# Changing a minibinder against an Acorus pectinesterase inhibitor domain

The binder covers a mostly helical surface of a pectinesterase inhibitor domain-containing protein from Acorus, where nonpolar and polar side chains mingle beside a proline-containing loop.

Target sequence: MALLLLFLLLSAVQHSSADANFIKTTCGHLRFRSDVCVRLLELDQRSYAATTNEELSNIALDIITNNYTKVCNFLRDMASQHHGEPIQDPCDQCVFYYNEAVQKLHDAQALMAKKAYNDASLLVDDAVNAPNSCESVFSGAVIPSPVKQTDAYLLDDSQVTRDLIRLLIS

Starting binder: SVRAEVERLALLVALLIRRKREARRNGNDGDEDDDDFLIEMTLQMLAELMENAPDPAIREEARRLYEAFAAV

The predicted pose of the binder on its target:
């Protein structure tokens, strides 16, 4: 009993440390935003089990696809709750851009499965149109963006994901 | 600016708290972790401001916002 518990504890510690080093080593290959890369991947426990750059890239892409979807839903609910108010129209416009980006990110996932890394990275790069366009919509309406920090955060995460995928291009 | 960042985060905190309370009223709080990303991101930014903002008033405002989440 005690010896088995000690073995399990030692195995868990060793596994976690080795997997954390792989995340940091992979992110260290990025010229920019290596800190963002580590933060992004360490938020998802699957990253600690990854042993290849392709696995980490797919995890990053899955994370941002889910997060774009969550921001789209947040903005959709904002528009619904503020029906007839000035913030409604900017939120509806942002929903349009985020819906398009989510579709591009799903398409990038399909391209990753086919090892079409350059095309996947281009679709991830295109997806940054959503956070950028959404902020332009609020600025143009002269309404404080409720998602300014969120759009900036997703922009950084998307650029990291694109660059991780670009490491796979031969 | 840092002050503008805190004001925008305050807006986001208010919106996330309202959404969490509405989900609880509607019985969806167990199924509605849709905001987990925005909550985690916001807490991360507030914690950074609490530690690193040069203006003590900004640090205190970030702390109040952080604690408002904890109360929900």
């Amino acid at each position: 009993m005690a010896l088995l518990l000690l073995f399990l504890l030692l195995s868990a510690v060793q596994h976690s440390s080795a997997d954390a080093n792989f995340i940091k080593t992979t992110c260290g290959h990025l010229r920019f935003r290596s800190d963002v890369c580590v933060r992004l991947l360490e938020l998802d426990q699957r990253s600690y089990a990854a042993t290849t750059n392709e696995e980490l890239s797919n995890i990053a892409l899955d994370i941002i696809t889910n997060n774009y979807t969550k921001v789209c839903n947040f903005l959709r609910d904002m528009a619904s709750q503020h029906h007839g108010e000035p913030i409604q129209d900017p939120c509806d416009q942002c929903v349009f851009y985020y819906n398009e980006a989510v579709q591009k990110l799903h398409d990038a996932q399909a391209l990753m499965a086919k090892k079409a890394y350059n095309d996947a990275s281009l679709l991830v790069d295109d997806a940054v149109n959503a956070p950028n366009s959404c902020e332009s919509v609020f600025s143009g309406a002269v309404i404080p963006s409720p998602v300014k920090q969120t759009d900036a955060y997703l922009l950084d995460d998307s650029q990291v994901t694109r660059d991780l995928i670009r490491l796979l291009i031969s | 600016s840092v002050r503008a960042e805190v004001e925008r985060l305050a807006l986001l905190v208010a919106l996330l708290i309202r959404r969490k309370r509405e989900a609880r009223r509607n019985g969806n709080d167990g199924d509605e972790d849709d905001d987990d990303f925005l909550i985690e991101m916001t807490l991360q930014m507030l914690a950074e401001l609490m530690e690193n903002a040069p203006d003590p008033a900004i640090r205190e405002e970030a702390r109040r916002l952080y604690e408002a989440f904890a109360a929900v």

None of these binders has been made or tested; structures and binding effects alike are predictions. Each variant changes the current lead, initially the starting binder.

## Variant 1

Problem: What follows from changing leucine 12 to glutamate and aspartate 35 to lysine?

Solution: The variant is predicted to bind far worse, with no reliable pose. First-helix Leu12 rests on target Phe74, which second-helix Asp35 only grazes. A charge against that ring may be costly.

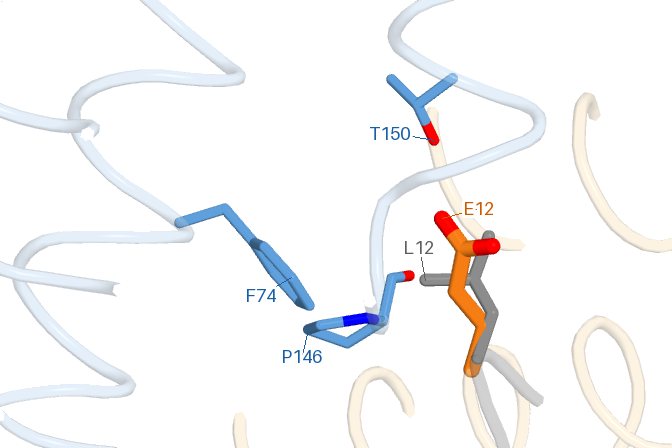
Leucine 12 (gray) to glutamate (orange), overlaid on the lead's pose near target Phe74, Pro146 and Thr150 (blue). Throughout, dashed lines are the polar contacts of just the one model drawn; the discussion ignores those that don't recur across predictions.

## Variant 2

Problem: How do glutamate 5 to phenylalanine and arginine 18 to threonine fare?

Solution: Together they are expected to hurt greatly. In the lead's first helix, Glu5 meets target Gln149 and Arg18 hydrogen-bonds to target Gln81. Threonine may be too short for that bond, though the new pose is uncertain.

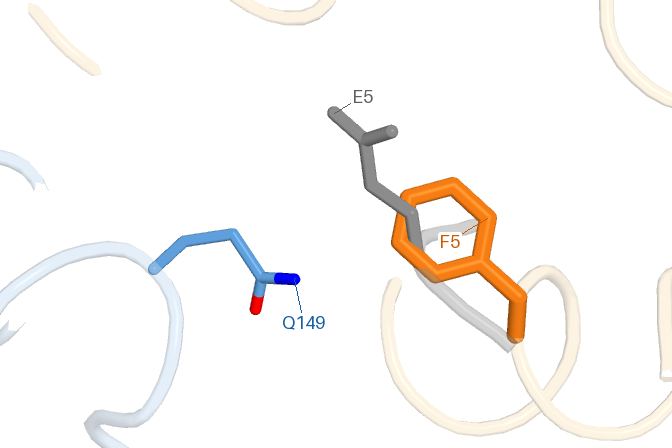
Glutamate 5 to phenylalanine, overlaid beside target Gln149.

## Variant 3

Problem: What about arginine 8 to isoleucine with phenylalanine 37 to alanine?

Solution: This is predicted to impair binding severely, leaving no dependable pose. First-helix Arg8 touches target Lys148, while second-helix Phe37 nestles among target Asn67, Val71, Tyr153 and Leu154. Alanine probably leaves that space unfilled.

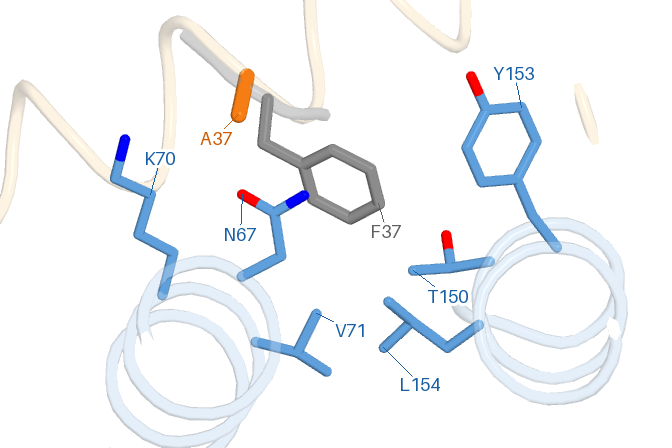
Phenylalanine 37 to alanine, overlaid near target Asn67, Val71, Tyr153 and Leu154.

## Variant 4

Problem: What comes of arginine 18 to tyrosine and aspartate 36 to tyrosine?

Solution: Predicted binding is much worse, and the placement uncertain. The rings replace Arg18, hydrogen-bonded to target Gln81, and second-helix Asp36, salt-bridged to target Lys70. Disrupting either pairing could be responsible.

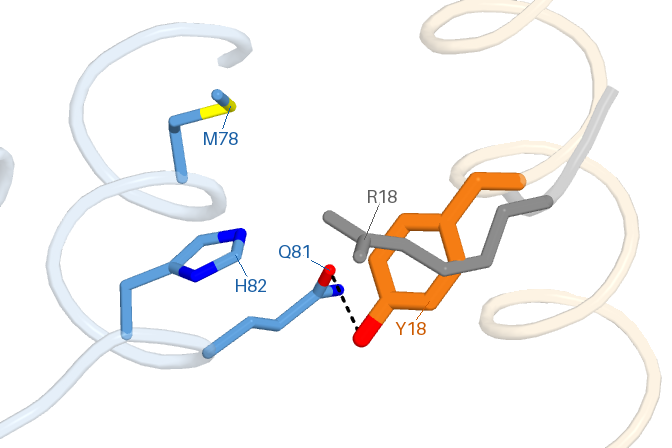
Arginine 18 to tyrosine, near target Met78, Gln81 and His82.

## Variant 5

Problem: How does the binder take leucine 12 to lysine and arginine 19 to asparagine?

Solution: It is predicted to bind far worse, without a clear pose. Both original first-helix residues cover target Phe74, and Arg19 salt-bridges to target Asp77. Lysine may bury a charge, while neutral asparagine cannot keep the bridge.

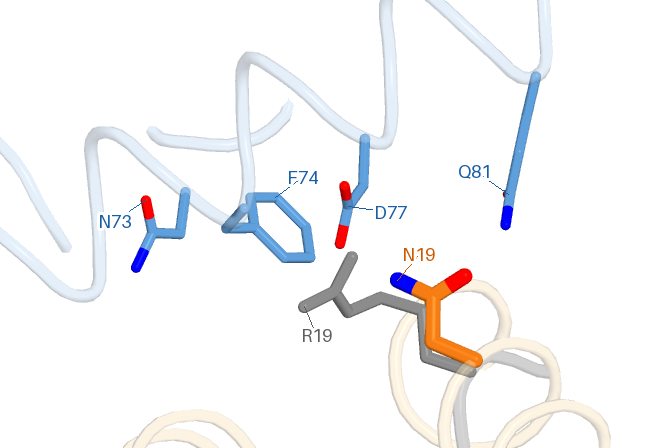
Arginine 19 to asparagine, overlaid near target Phe74 and Asp77.

## Variant 6

Problem: What do aspartate 34 to asparagine and phenylalanine 37 to isoleucine do?

Solution: They are expected to hurt badly, and no trustworthy pose emerges. Binder loop residue Asp34 only brushes target Lys70, so suspicion falls on position 37, where isoleucine is nonpolar but lacks a broad ring.

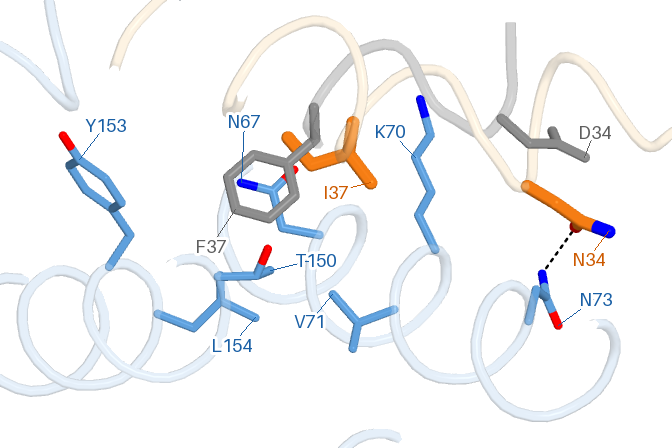
Phenylalanine 37 to isoleucine and aspartate 34 to asparagine, near target Lys70, Val71 and Tyr153.

## Variant 7

Problem: What happens with arginine 8 to lysine and leucine 38 to serine?

Solution: The pair is predicted to impair binding greatly, leaving the pose unresolved. Lysine keeps the charge at position 8, so the likelier cost is replacing second-helix Leu38, which lies against target Phe74, with something small and polar.

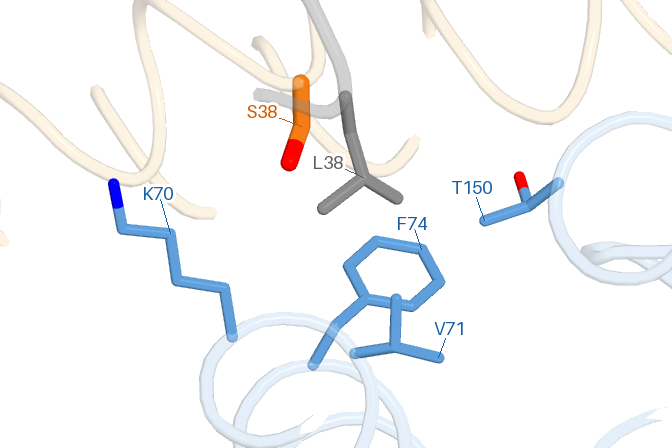
Leucine 38 to serine, overlaid near target Val71 and Phe74.

## Variant 8

Problem: How about leucine 12 to tyrosine with aspartate 33 to leucine?

Solution: Much worse binding is predicted, with no convincing placement. Binder loop residue Asp33 hardly reaches target Lys70, whereas Leu12 sits on target Phe74, where tyrosine may be too bulky.

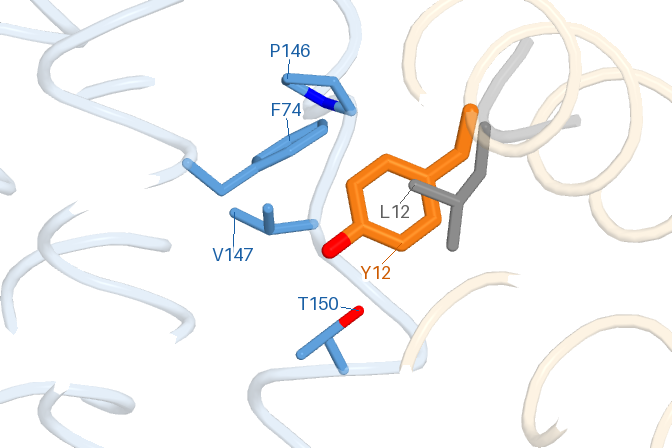
Leucine 12 to tyrosine, overlaid near target Phe74 and Pro146.

## Variant 9

Problem: What results from glutamate 22 to tyrosine and phenylalanine 37 to asparagine?

Solution: These changes are expected to hurt severely, and the pose is doubtful. First-helix Glu22 merely skims target Gln81. Polar asparagine probably substitutes poorly for the ring that meets target Val71, Tyr153 and Leu154.

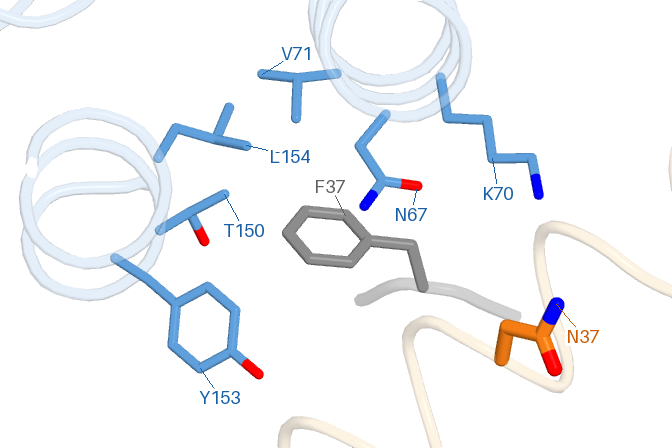
Phenylalanine 37 to asparagine, overlaid near target Val71, Tyr153 and Leu154.

## Variant 10

Problem: What does arginine 8 to valine do alone?

Solution: It is predicted to improve binding greatly, and this variant becomes the current lead. Where Arg8 lay against target Lys148, Val8 meets target Pro146, and the binder shifts. Ala4 gains target Pro144, Leu12 gains target Pro146, and Leu11 moves from that proline to target His82. Binder Glu5 and Leu9 leave target Gln149. A compact nonpolar side chain plausibly suits the loop better than a long positive one beside a lysine.

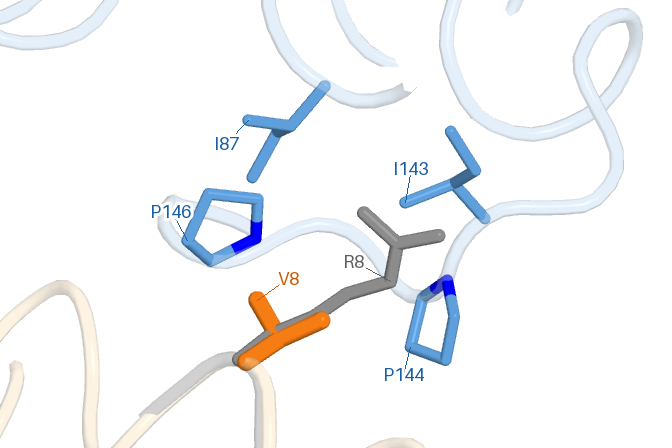
Arginine 8 to valine, with the old binder overlaid on the new pose, near target Ile87, Pro144 and Pro146.

## Variant 11

Problem: How do valine 8 to tryptophan and arginine 18 to glutamine fare?

Solution: The variant is predicted to bind far worse and cannot be placed reliably. Tryptophan may overcrowd valine's spot on target Pro146, and glutamine may miss arginine's hydrogen bond to target Gln81.

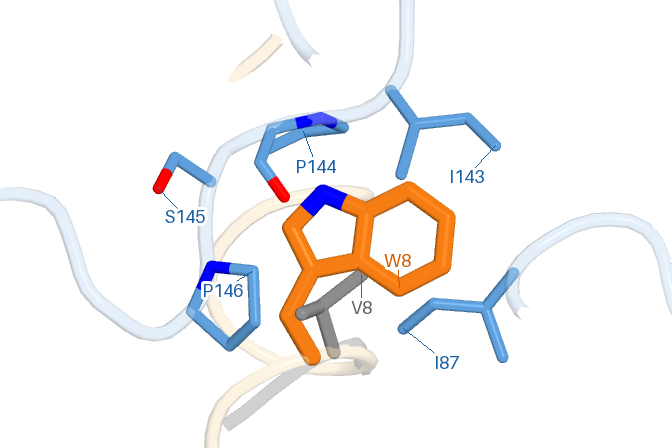
Valine 8 to tryptophan, overlaid near target Ile87, Pro144 and Pro146.

## Variant 12

Problem: What follows from glutamate 5 to histidine and methionine 45 to serine?

Solution: Predicted binding is about unchanged, so the current lead stays. His5 meets target Pro144 more fully, second-helix Ser45 nearly loses methionine's contact with target Gln149, and binder Asp36 gains a salt bridge to target Lys70. These effects may cancel.

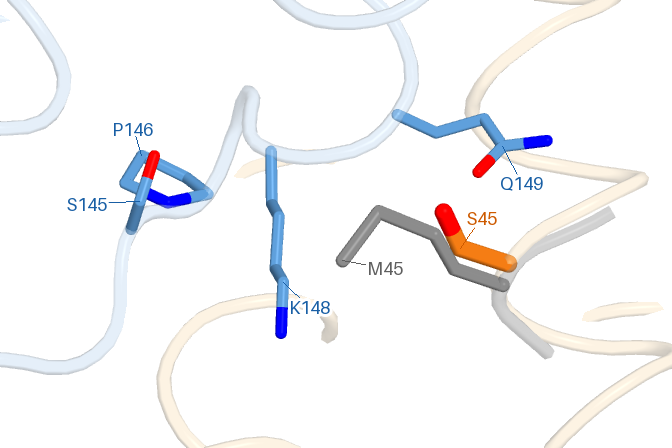
Methionine 45 to serine, near target Pro146, Lys148 and Gln149.

## Variant 13

Problem: What about arginine 18 to histidine with arginine 19 to phenylalanine?

Solution: This is expected to hurt greatly, with no credible pose. The arginines bond to target Gln81 and Asp77, respectively. Histidine has less reach, and phenylalanine cannot form a salt bridge, so both links may fail.

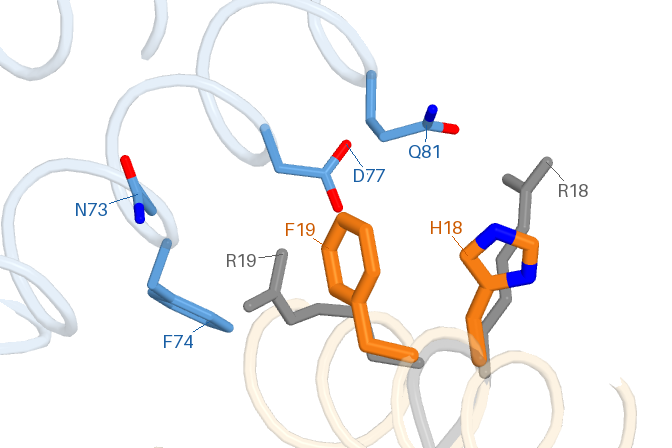
Arginine 18 to histidine and arginine 19 to phenylalanine, overlaid near target Phe74, Asp77 and Gln81.

## Variant 14

Problem: What do methionine 41 to leucine and methionine 45 to histidine do?

Solution: They are expected to make little difference, and neither is kept. On the second helix, Leu41 retains target Thr150 and Tyr153 but drops Gln149, which binder His45 still touches. Gln44 loses its hydrogen bond to target Gln149, perhaps offset by Val8 reaching target Pro144 and Phe37 reaching target Lys70.

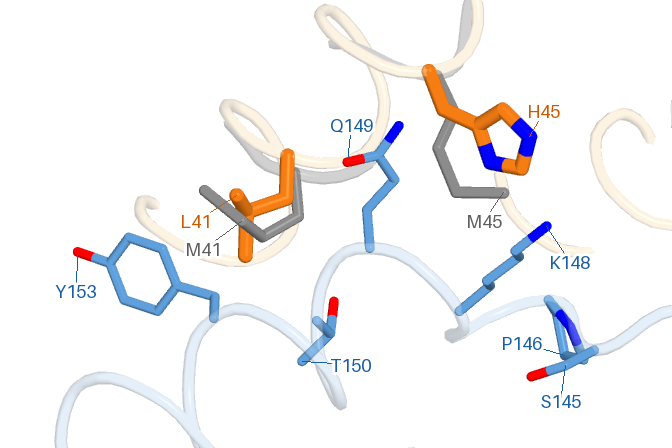
Methionine 41 to leucine and methionine 45 to histidine, near target Gln149, Thr150 and Tyr153.

## Variant 15

Problem: What comes of leucine 16 to methionine and arginine 19 to leucine?

Solution: The pair is predicted to impair binding sharply, and the placement is unclear. Both original first-helix residues contact target Phe74. Their replacements could suit that ring, but neither can salt-bridge to target Asp77, a plausible cost.

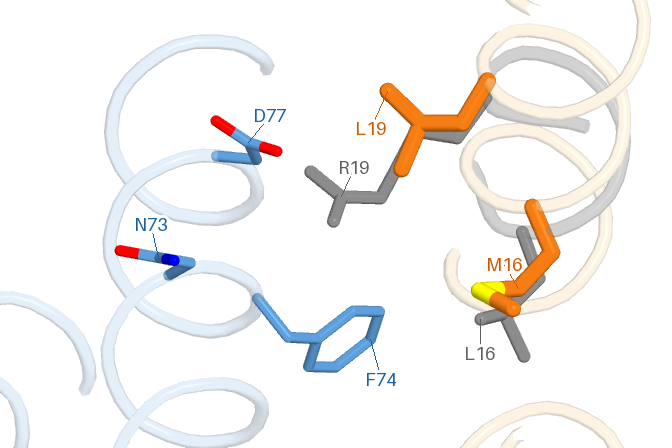
Leucine 16 to methionine and arginine 19 to leucine, near target Asn73, Phe74 and Asp77.

## Variant 16

Problem: How does leucine 15 to tryptophan fare alone?

Solution: It is expected to hurt greatly. First-helix Trp15 keeps target Phe74 and Asp77, even hydrogen-bonding to the latter, but loses target Met78. Binder Leu16 and Arg19 come off target Phe74, and Leu12 off target Pro146. The large ring seems to disturb its neighbours, outweighing new contacts of Leu11 with target Met78 and Leu38 with target Lys70.

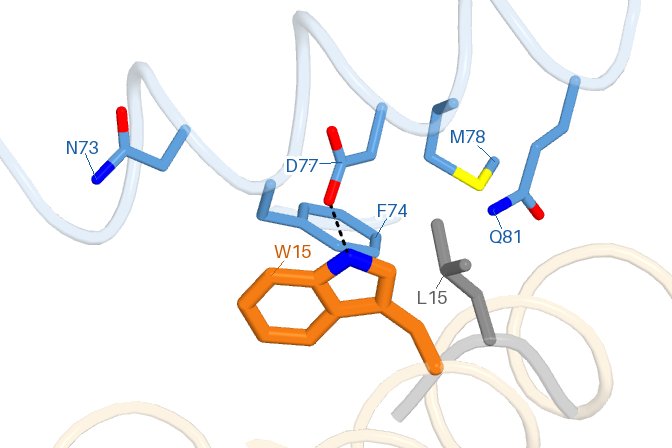
Leucine 15 to tryptophan, near target Phe74, Asp77 and Met78.

## Variant 17

Problem: What happens with leucine 12 to isoleucine and leucine 49 to isoleucine?

Solution: The variant is predicted to bind better and becomes the current lead. Ile12 keeps target Phe74 and Pro146 and adds Met78, perhaps through its different branching. Second-helix position 49 has no lasting target contact either way, but could contribute indirectly.

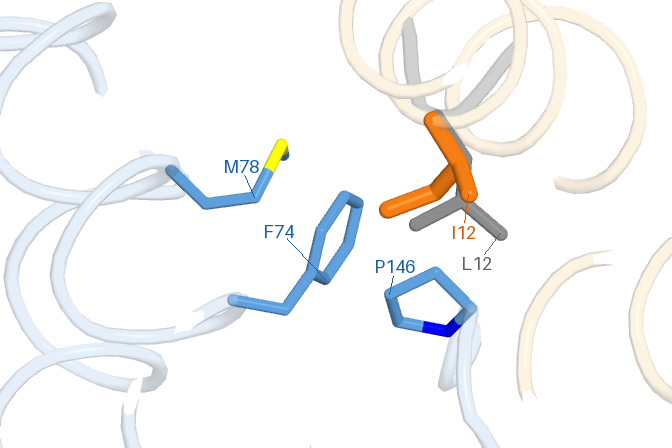
Leucine 12 to isoleucine, near target Phe74, Met78 and Pro146.

## Variant 18

Problem: What results from isoleucine 12 to alanine and phenylalanine 69 to leucine?

Solution: Together they are expected to help, and both are kept. Ala12 only grazes target Phe74, Met78 and Pro146, while third-helix position 69 stays off the interface. Val8 gains target Ile87 and Pro144, and Leu38 gains target Lys70. Glu5 loses a salt bridge to target Lys148, and Phe37 leaves target Val71. Alanine may let its neighbours settle, but the contacts do not clearly explain the gain.

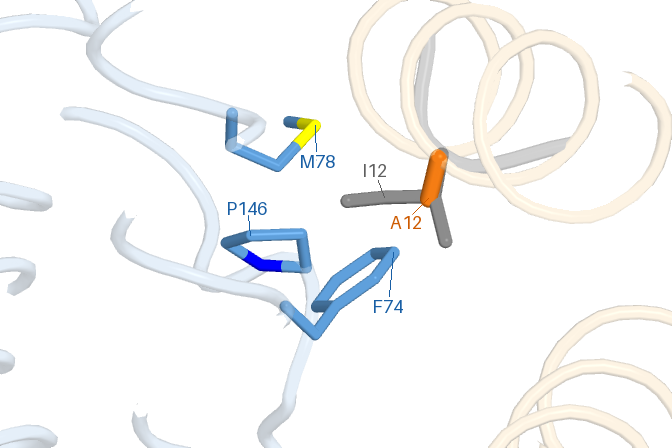
Isoleucine 12 to alanine, near target Phe74, Met78 and Pro146.

## What does this target want from a binder?

Variant 18 is best overall and is predicted to bind far better than the start. It carries Val8, Ala12, Ile49 and Leu69.

Final sequence: SVRAEVEVLALAVALLIRRKREARRNGNDGDEDDDDFLIEMTLQMLAEIMENAPDPAIREEARRLYEALAAV

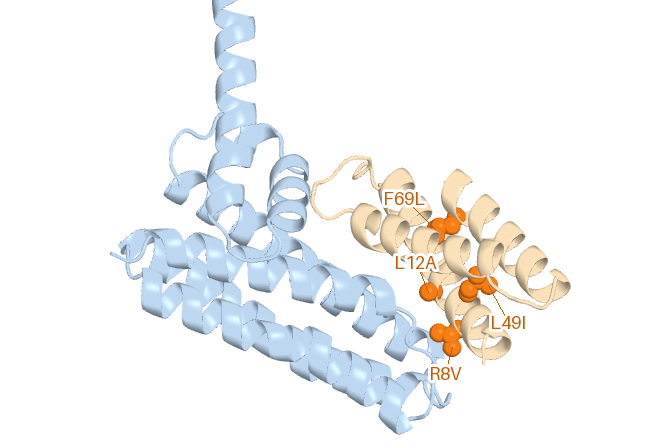
The final complex, with the target pale blue, the binder pale orange and side chains differing from the start as orange spheres.

The predictions favor compact nonpolar side chains along the binder's first helix. The clearest cases, each changed alone, are valine over arginine at 8, against target Ile87, Pro144 and Pro146, and leucine over tryptophan at 15, against target Phe74 and Met78.

Paired changes give less certain advice. They favor a small or medium nonpolar residue at binder position 12, Leu16 and Leu38 around target Phe74, and Phe37 against target Tyr153 and Leu154. They also favor keeping Arg18 for target Gln81 and Arg19 for target Asp77. Binder positions 41 and 45 appear more tolerant.

The predictions argue against large rings at binder positions 8, 12 and 15, charge at 12, serine at 38, and giving up Phe37, Arg18 or Arg19.